# Substitutions in a minibinder against dTDP-4-dehydrorhamnose 3,5-epimerase

The starting design was a 63-residue minibinder that laid its first strand alongside a strand of the target, dTDP-4-dehydrorhamnose 3,5-epimerase. All structures and changes in binding described here came from computation, not experiment.

Target sequence: MPFEFENLGMGIILIKPKVFPDKRGFFLEVFKSEDFTKMRIPNVIQTNMSFSRKGVVRGLHYQRTPKEQGKIIFVPKGRILDVAVDVRKSSPTFGKYVKAELNEENHYMLWIPPGFAHGFQALEDSIVIYFITHNEYSPPHERCISYSYIDWPIKEVIISDKDLQCPSLEKAEVFD

Starting binder sequence: MIIVEVYVVVYRDKKTGNLVEAKIIIYEEEKNGKTELRAKIIERDLETGEVKTREKFLKEKKN

This is the structural model for those sequences.
């Protein structure tokens, strides 16, 4: 099995690829449809990439119904604190969250099902790959909650004007 | 038991030199009619497979 899957609660899964090192470096499989489907992670339909300088926060983002998205987050270079906040209003864990350090050394990935607001802080200059499930990017359906919902480890935050303007959880349009 | 926060990090233990995975689960628990905030800390040595688990009281919630 080239992956270990660990349920962290709330439907969030920590994905741990098997790493094959040799004198040239290492090899690992990042996505494998059969293995992921067994964990109820559907096929990837869009893949995005970002580069973020140390201290940058991106988030906390989601797309509303009917264009909700699942995401797998992978960090081939650098180190991030990855966060998923439960924004399903009827959930017993509404407003609760998972944090995981994802980096080039541990190779960990995070599966975030629909119903969560996603964001991260780059702890080093980082490349982040987003494997998107369910629905493609849809600007009219973009929603967010304020980055300040999370106490980020680097206090001098670098953030876009758009992300800075996101509403509090209490005021945001969320999932039922 | 309601999970509030889960935090996962891997660090290198200075004494053993081994990679250790720490999972910190912060949760609410009702006890004696009051809600307590508690933590469960699970550390797994990734070289030996040894697991250490501890729990701690954080605070009583006032709501």
């Amino acid at each position: 099995m080239p992956f270990e899957f660990e349920n962290l609660g709330m439907g969030i899964i920590l994905i741990k690829p098997k790493v094959f090192p040799d004198k040239r470096g290492f090899f690992l499989e990042v996505f494998k449809s059969e293995d992921f489907t067994k964990m109820r992670i559907p096929n990837v339909i869009q893949t995005n990439m970002s580069f973020s300088r140390k201290g940058v926060v991106r988030g906390l983002h989601y797309q509303r119904t009917p264009k909700e998205q699942g995401k797998i987050i992978f960090v081939p270079k650098g180190r991030i604190l990855d966060v998923a906040v439960d924004v399903r209003k009827s959930s017993p864990t509404f407003g609760k969250y998972v944090k995981a350090e994802l980096n080039e050394e541990n190779h960990y990935m995070l599966w975030i099902p629909p119903g969560f607001a996603h964001g991260f802080q780059a702890l080093e200059d980082s490349i982040v790959i987003y494997f998107i499930t369910h629905n493609e990017y849809s600007p009219p359906h973009e929603r967010c909650i304020s980055y300040s919902y999370i106490d980020w480890p680097i206090k001098e935050v670098i953030i876009s004007d758009k992300d800075l303007q996101c509403p509090s959880l209490e005021k945001a349009e969320v999932f039922d | 038991m309601i999970i509030v926060e889960v935090y996962v990090v891997v660090y290198r233990d200075k004494k053993t030199g081994n990679l250790v995975e720490a999972k910190i689960i912060i949760y609410e628990e009702e006890k004696n009619g009051k809600t307590e905030l508690r933590a469960k800390i699970i550390e797994r040595d990734l070289e030996t497979g040894e697991v250490k688990t501890r729990e701690k009281f954080l605070k009583e919630k006032k709501n």

Binder V4, V6 and V8 formed backbone hydrogen bonds with target Y97, K99 and E101. The side chains of V6 and V8 met a hydrophobic patch of target L8, L14, V98 and A100. Binder E5, E21, K23 and R44 made salt bridges with target K99, K16, E6 and E4, respectively.

Each mutant was compared with the working design, the best up to that point.

## E5Y, V6M and E21M

One would expect this mutant to bind far more weakly than the working design. No reliable pose emerged. Binder E5 and E21 gave up the charges that had paired with target K99 and K16, while a longer methionine replaced the valine against target L8 and V98.

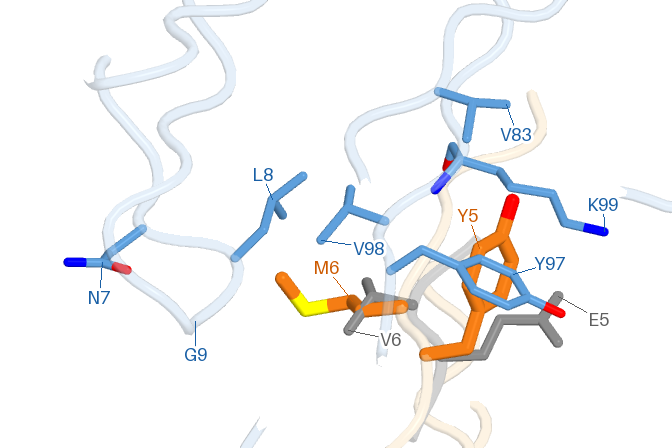
V6M and E5Y overlaid on the earlier pose near target L8, Y97, V98 and K99, with old side chains gray, new ones orange and target residues blue. The close-ups each come from a single predicted structure, whose polar contacts are dashed; a bond that most other predictions lack is treated as absent in the text.

## E5W, E21Q and L46T

With these substitutions, the binder was expected to bind much less tightly. Its placement became uncertain. Binder L46 had only grazed target Y108, so the likelier cause was that neither tryptophan nor glutamine could preserve the salt bridges to target K99 and K16.

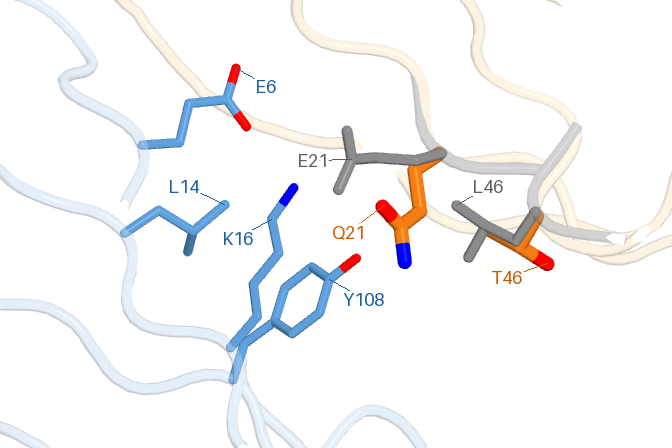
E21Q and L46T overlaid on the earlier pose near target E6, K16 and Y108.

## Y7R, E21Q and R44F

Were these adopted, the working design would remain the far better predicted binder. The mutant could not be docked convincingly. It lacked the charges that had paired with target K16 and E4, and put an arginine where binder Y7 had touched target L81 and K99, possibly repelling that lysine.

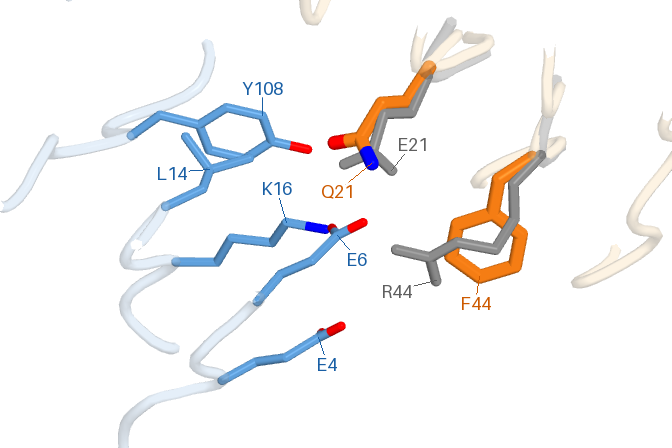
E21Q and R44F overlaid on the earlier pose near target E4, K16 and Y108.

## I3L, V4T and E5Y

These substitutions were predicted to be detrimental to binding. Binder Y5 still lay against target Y97 and K99 but lost the glutamate's hydrogen bond and salt bridge. Binder L3 stayed peripheral, T4 lost the backbone bond to target Y97, and V6 lost contact with target L8 and V98, suggesting that the strand had loosened.

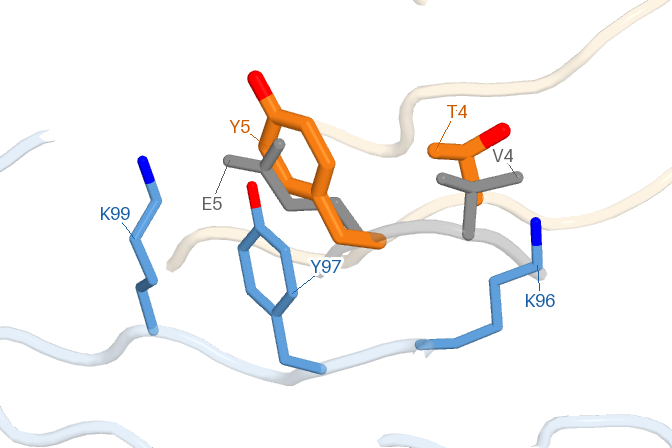
E5Y and V4T beside target K96, Y97 and K99.

## V9A, I26T and K59R

Computed binding came out about equal to that of the working design, which was kept. The smaller alanine only brushed target E101, and binder E5 lost its hydrogen bond to target Y97. Binder positions 26 and 59 made no lasting contact before or after.

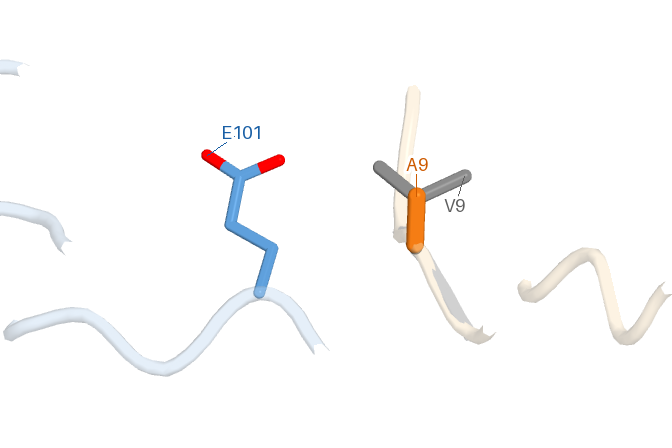
V9A beside target E101.

## Y7F, V9N and K23Y

One would expect far weaker binding from this mutant. It had no dependable pose. Binder position 7, beside target L81 and K99, lost its hydroxyl; position 9, beside target E101, became polar; and position 23 lost the charge that had paired with target E6. Their separate effects were unresolved.

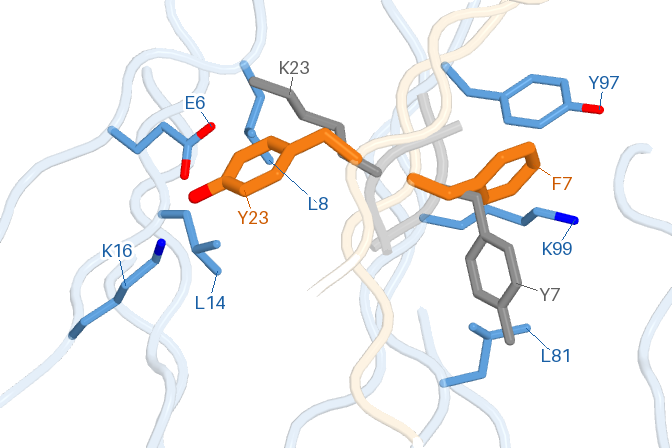
K23Y and Y7F overlaid on the earlier pose near target E6, L8, L81 and K99.

## V4T, V8K and R44D

With these, the binder was expected to bind much less tightly. No trustworthy complex resulted. V8K brought a charge to the hydrophobic patch of target L8, L14 and A100, and R44D set an acid opposite target E4. Either could have been costly, as could the polar threonine beside target K96.

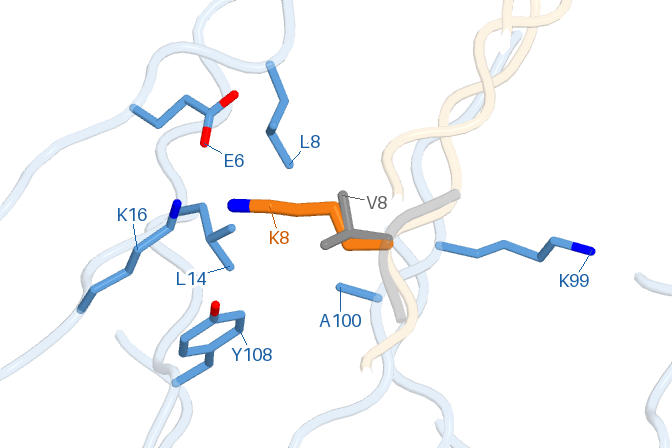
V8K overlaid on the earlier pose near target L8, L14 and A100.

## N18H and L19R

With this pair in place, the binder was predicted to outperform the working design by a wide margin. Neither original residue had engaged the target, and H18 did not either. Binder R19, however, reached lightly toward target loop residues E105 and N106. Attraction to E105 plausibly helped, although so faint a contact hardly explained the size of the gain. This mutant became the working design.

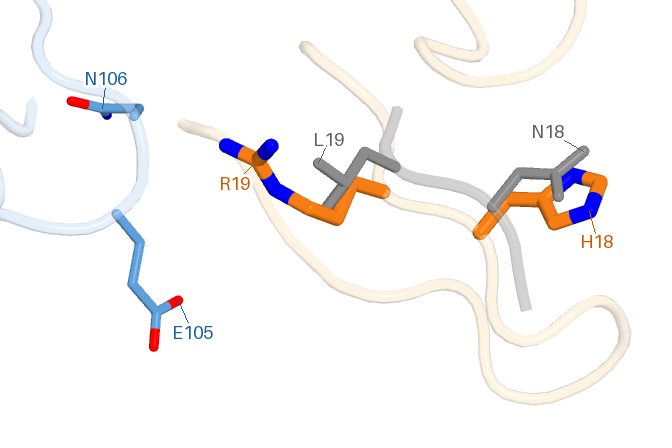
L19R and N18H near target E105 and N106.

## I2V, E5R and E21M

Applied to the new working design, these were predicted to be highly detrimental. The binding mode was left undefined. Binder I2 had only skimmed target P92 and T93. More probably, the harm came from placing arginine against target K99, or from removing the glutamate that had bonded to target K16 and Y108.

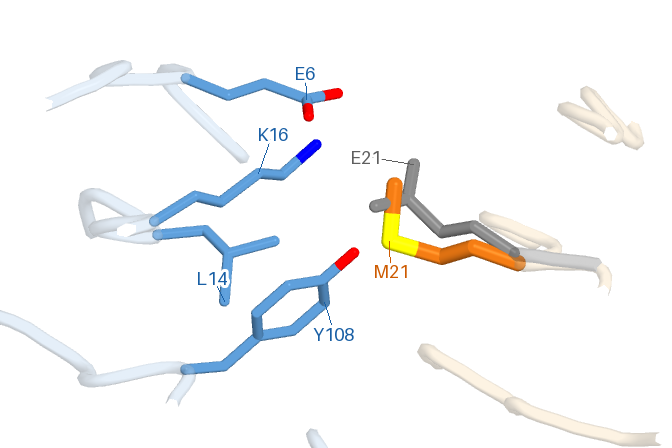
E21M overlaid on the earlier pose near target E6, K16 and Y108.

## Y7L, V9Y and R38W

Predicted binding came out stronger than for the working design. The contacts did not show why. Binder L7 still met target K99 but no longer L81, Y9 only grazed target E101, and W38 made no stable contact. Binder V8 even lost its packing against target L14 and A100. All three substitutions were carried forward.

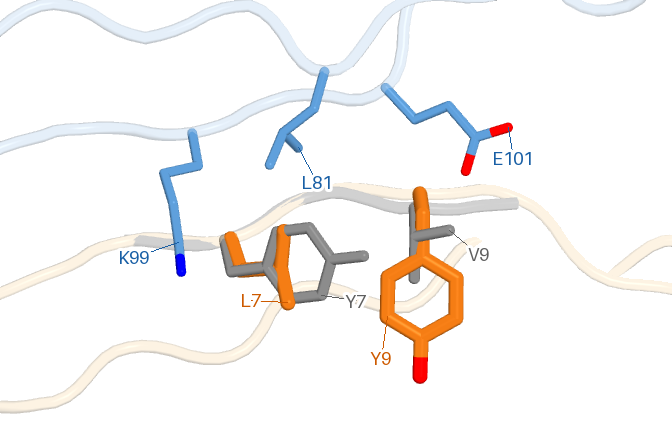
Y7L and V9Y beside target L81, K99 and E101.

## L7Y, K31R and R44K

One would expect this mutant to bind about as tightly as the working design, which stayed in place. Tyrosine regained contact with target L81, while binder K44 failed to keep the salt bridge to target E4. Binder position 31 remained uninvolved. The effects may have cancelled, or each may have been small.

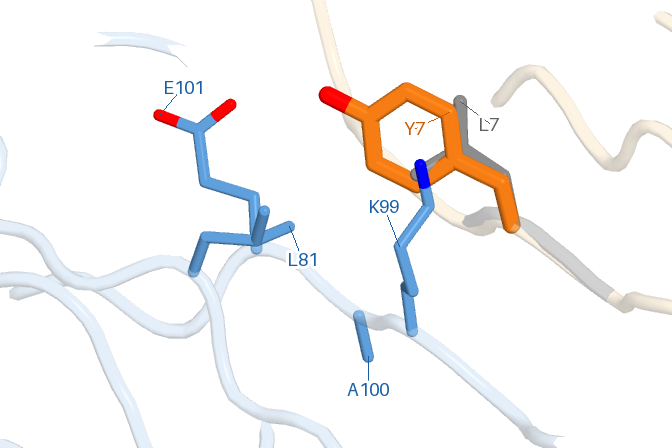
L7Y beside target L81, K99 and E101.

## K23I, I25T and A39R

With these, the binder was expected to bind more tightly. Binder I23 gave up the salt bridge to target E6 but still rested against that residue and now reached target L8. Binder V6 regained contact with target L8, and V8 with target L14 and A100. Since binder positions 25 and 39 made no persistent contact, a better-filled hydrophobic patch was the likeliest explanation. This became the working design.

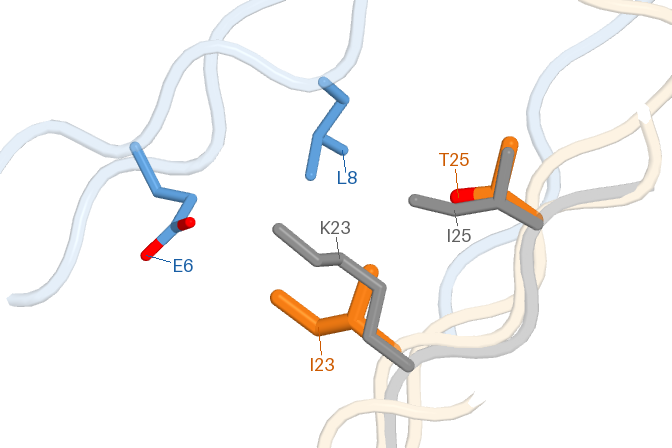
K23I and I25T near target E6 and L8.

## V8L and L46I

Were this pair adopted, the working design would remain much the better predicted binder. The leucine at binder position 8 kept the backbone bonds and still met target L14, A100 and Y108, but lost target L8. Binder I23 also lost target E6, and R44 its salt bridge to target E4. Binder position 46 skimmed target Y108 as before, so the larger residue at 8 may have disturbed the fit.

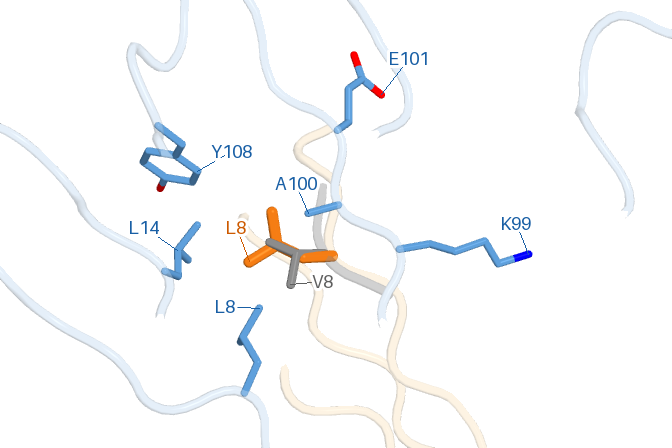
V8L among target L8, L14, A100 and Y108.

## V4Q and L7Y

These were predicted to be roughly neutral for binding and were not retained. Binder Q4 kept the backbone bond to target Y97 and added a hydrogen bond to target K96. Binder Y7 reached target L81 and hydrogen-bonded to E101. Binder Y9 also settled against target E101, while E5 lost packing against target K99. The new hydrogen bonds perhaps only replaced bonds to water.

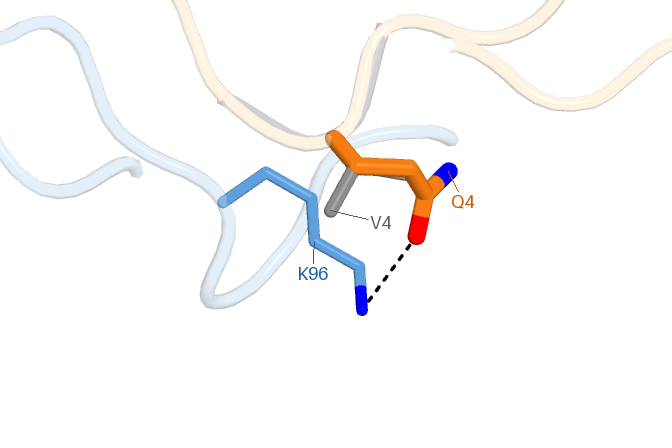
V4Q beside target K96.

## R19H, R44V and L46V

Computed binding came out far weaker than for the working design. In that design, binder R19 had by now formed a salt bridge with target E105, R44 had paired with target E4, and L46 had brushed target Y108. None of the replacements kept a steady contact. Losing both charge pairs was the probable cause.

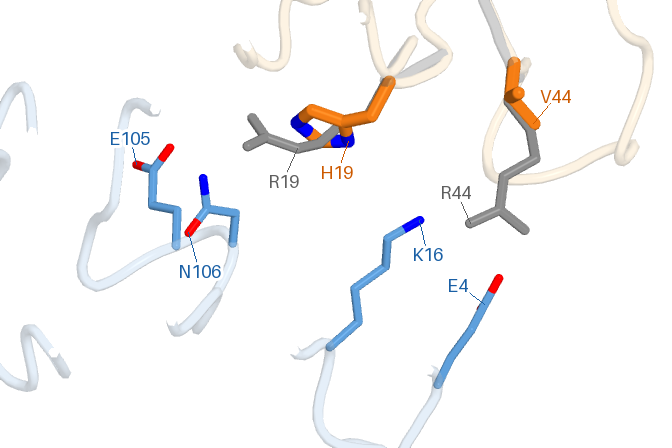
R44V and R19H near target E4, K16, E105 and N106.

## E5Q, V6T and V8G

One would expect this mutant to bind far more weakly. Its position could not be established. Glutamine removed the charge facing target K99, threonine brought a hydroxyl to target L8 and V98, and glycine left no side chain for target L14 and A100. Glycine also favors strands poorly, which may have weakened the backbone pairing.

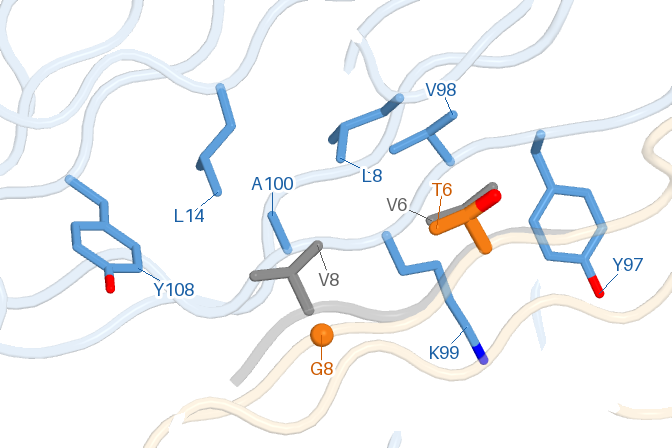
V8G and V6T overlaid on the earlier pose near target L8, L14, V98 and A100.

## I3H, V6L and Y9K

With these, the binder was expected to bind much less tightly. Again, no reliable pose emerged. Histidine replaced a hydrophobic contact with target M10, and leucine may have crowded the valine's site against target L8 and V98. Any attraction between binder K9 and target E101 was evidently insufficient.

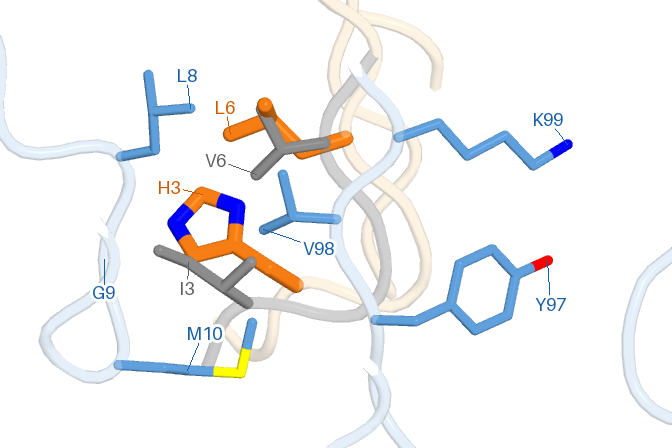
V6L and I3H overlaid on the earlier pose near target L8, M10 and V98.

## The final design

The best design carried Y7L, V9Y, N18H, L19R, K23I, I25T, R38W and A39R. It had a confidently modelled interface and was predicted to bind far better than the start.

Final binder sequence: MIIVEVLVYVYRDKKTGHRVEAIITIYEEEKNGKTELWRKIIERDLETGEVKTREKFLKEKKN

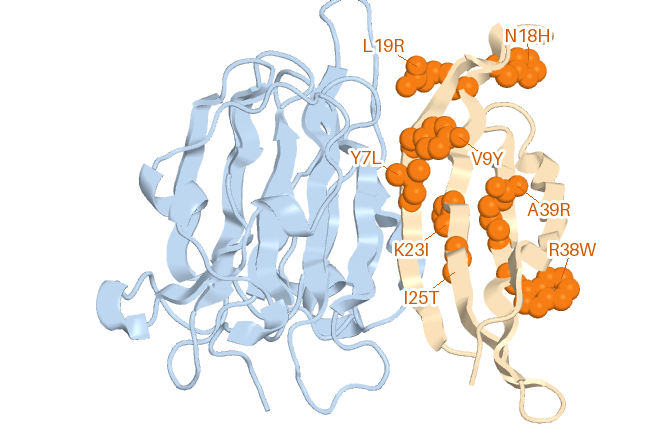
The whole final complex, with the target pale blue, the binder pale orange and side chains that differ from the start as orange spheres.

## What this target wants from a binder

The predictions favored a binder strand paired with target Y97, K99 and E101 through positions 4, 6 and 8. Valine suited positions 6 and 8, against the target's hydrophobic patch, and isoleucine at 23 appeared to extend that packing.

Around this core, they favored glutamates at binder positions 5 and 21, facing target K99 and K16, and arginines at 19 and 44, facing target E105 and E4. Some variation was tolerated: valine or glutamine at 4, leucine or tyrosine at 7, several side chains at 9, and lysine at 44.

The predictions argued against larger, smaller or polar residues at 6 and 8, and against neutralizing or reversing the charges at 5, 19, 21 and 44. Because substitutions always came in groups, each of these preferences remained an inference.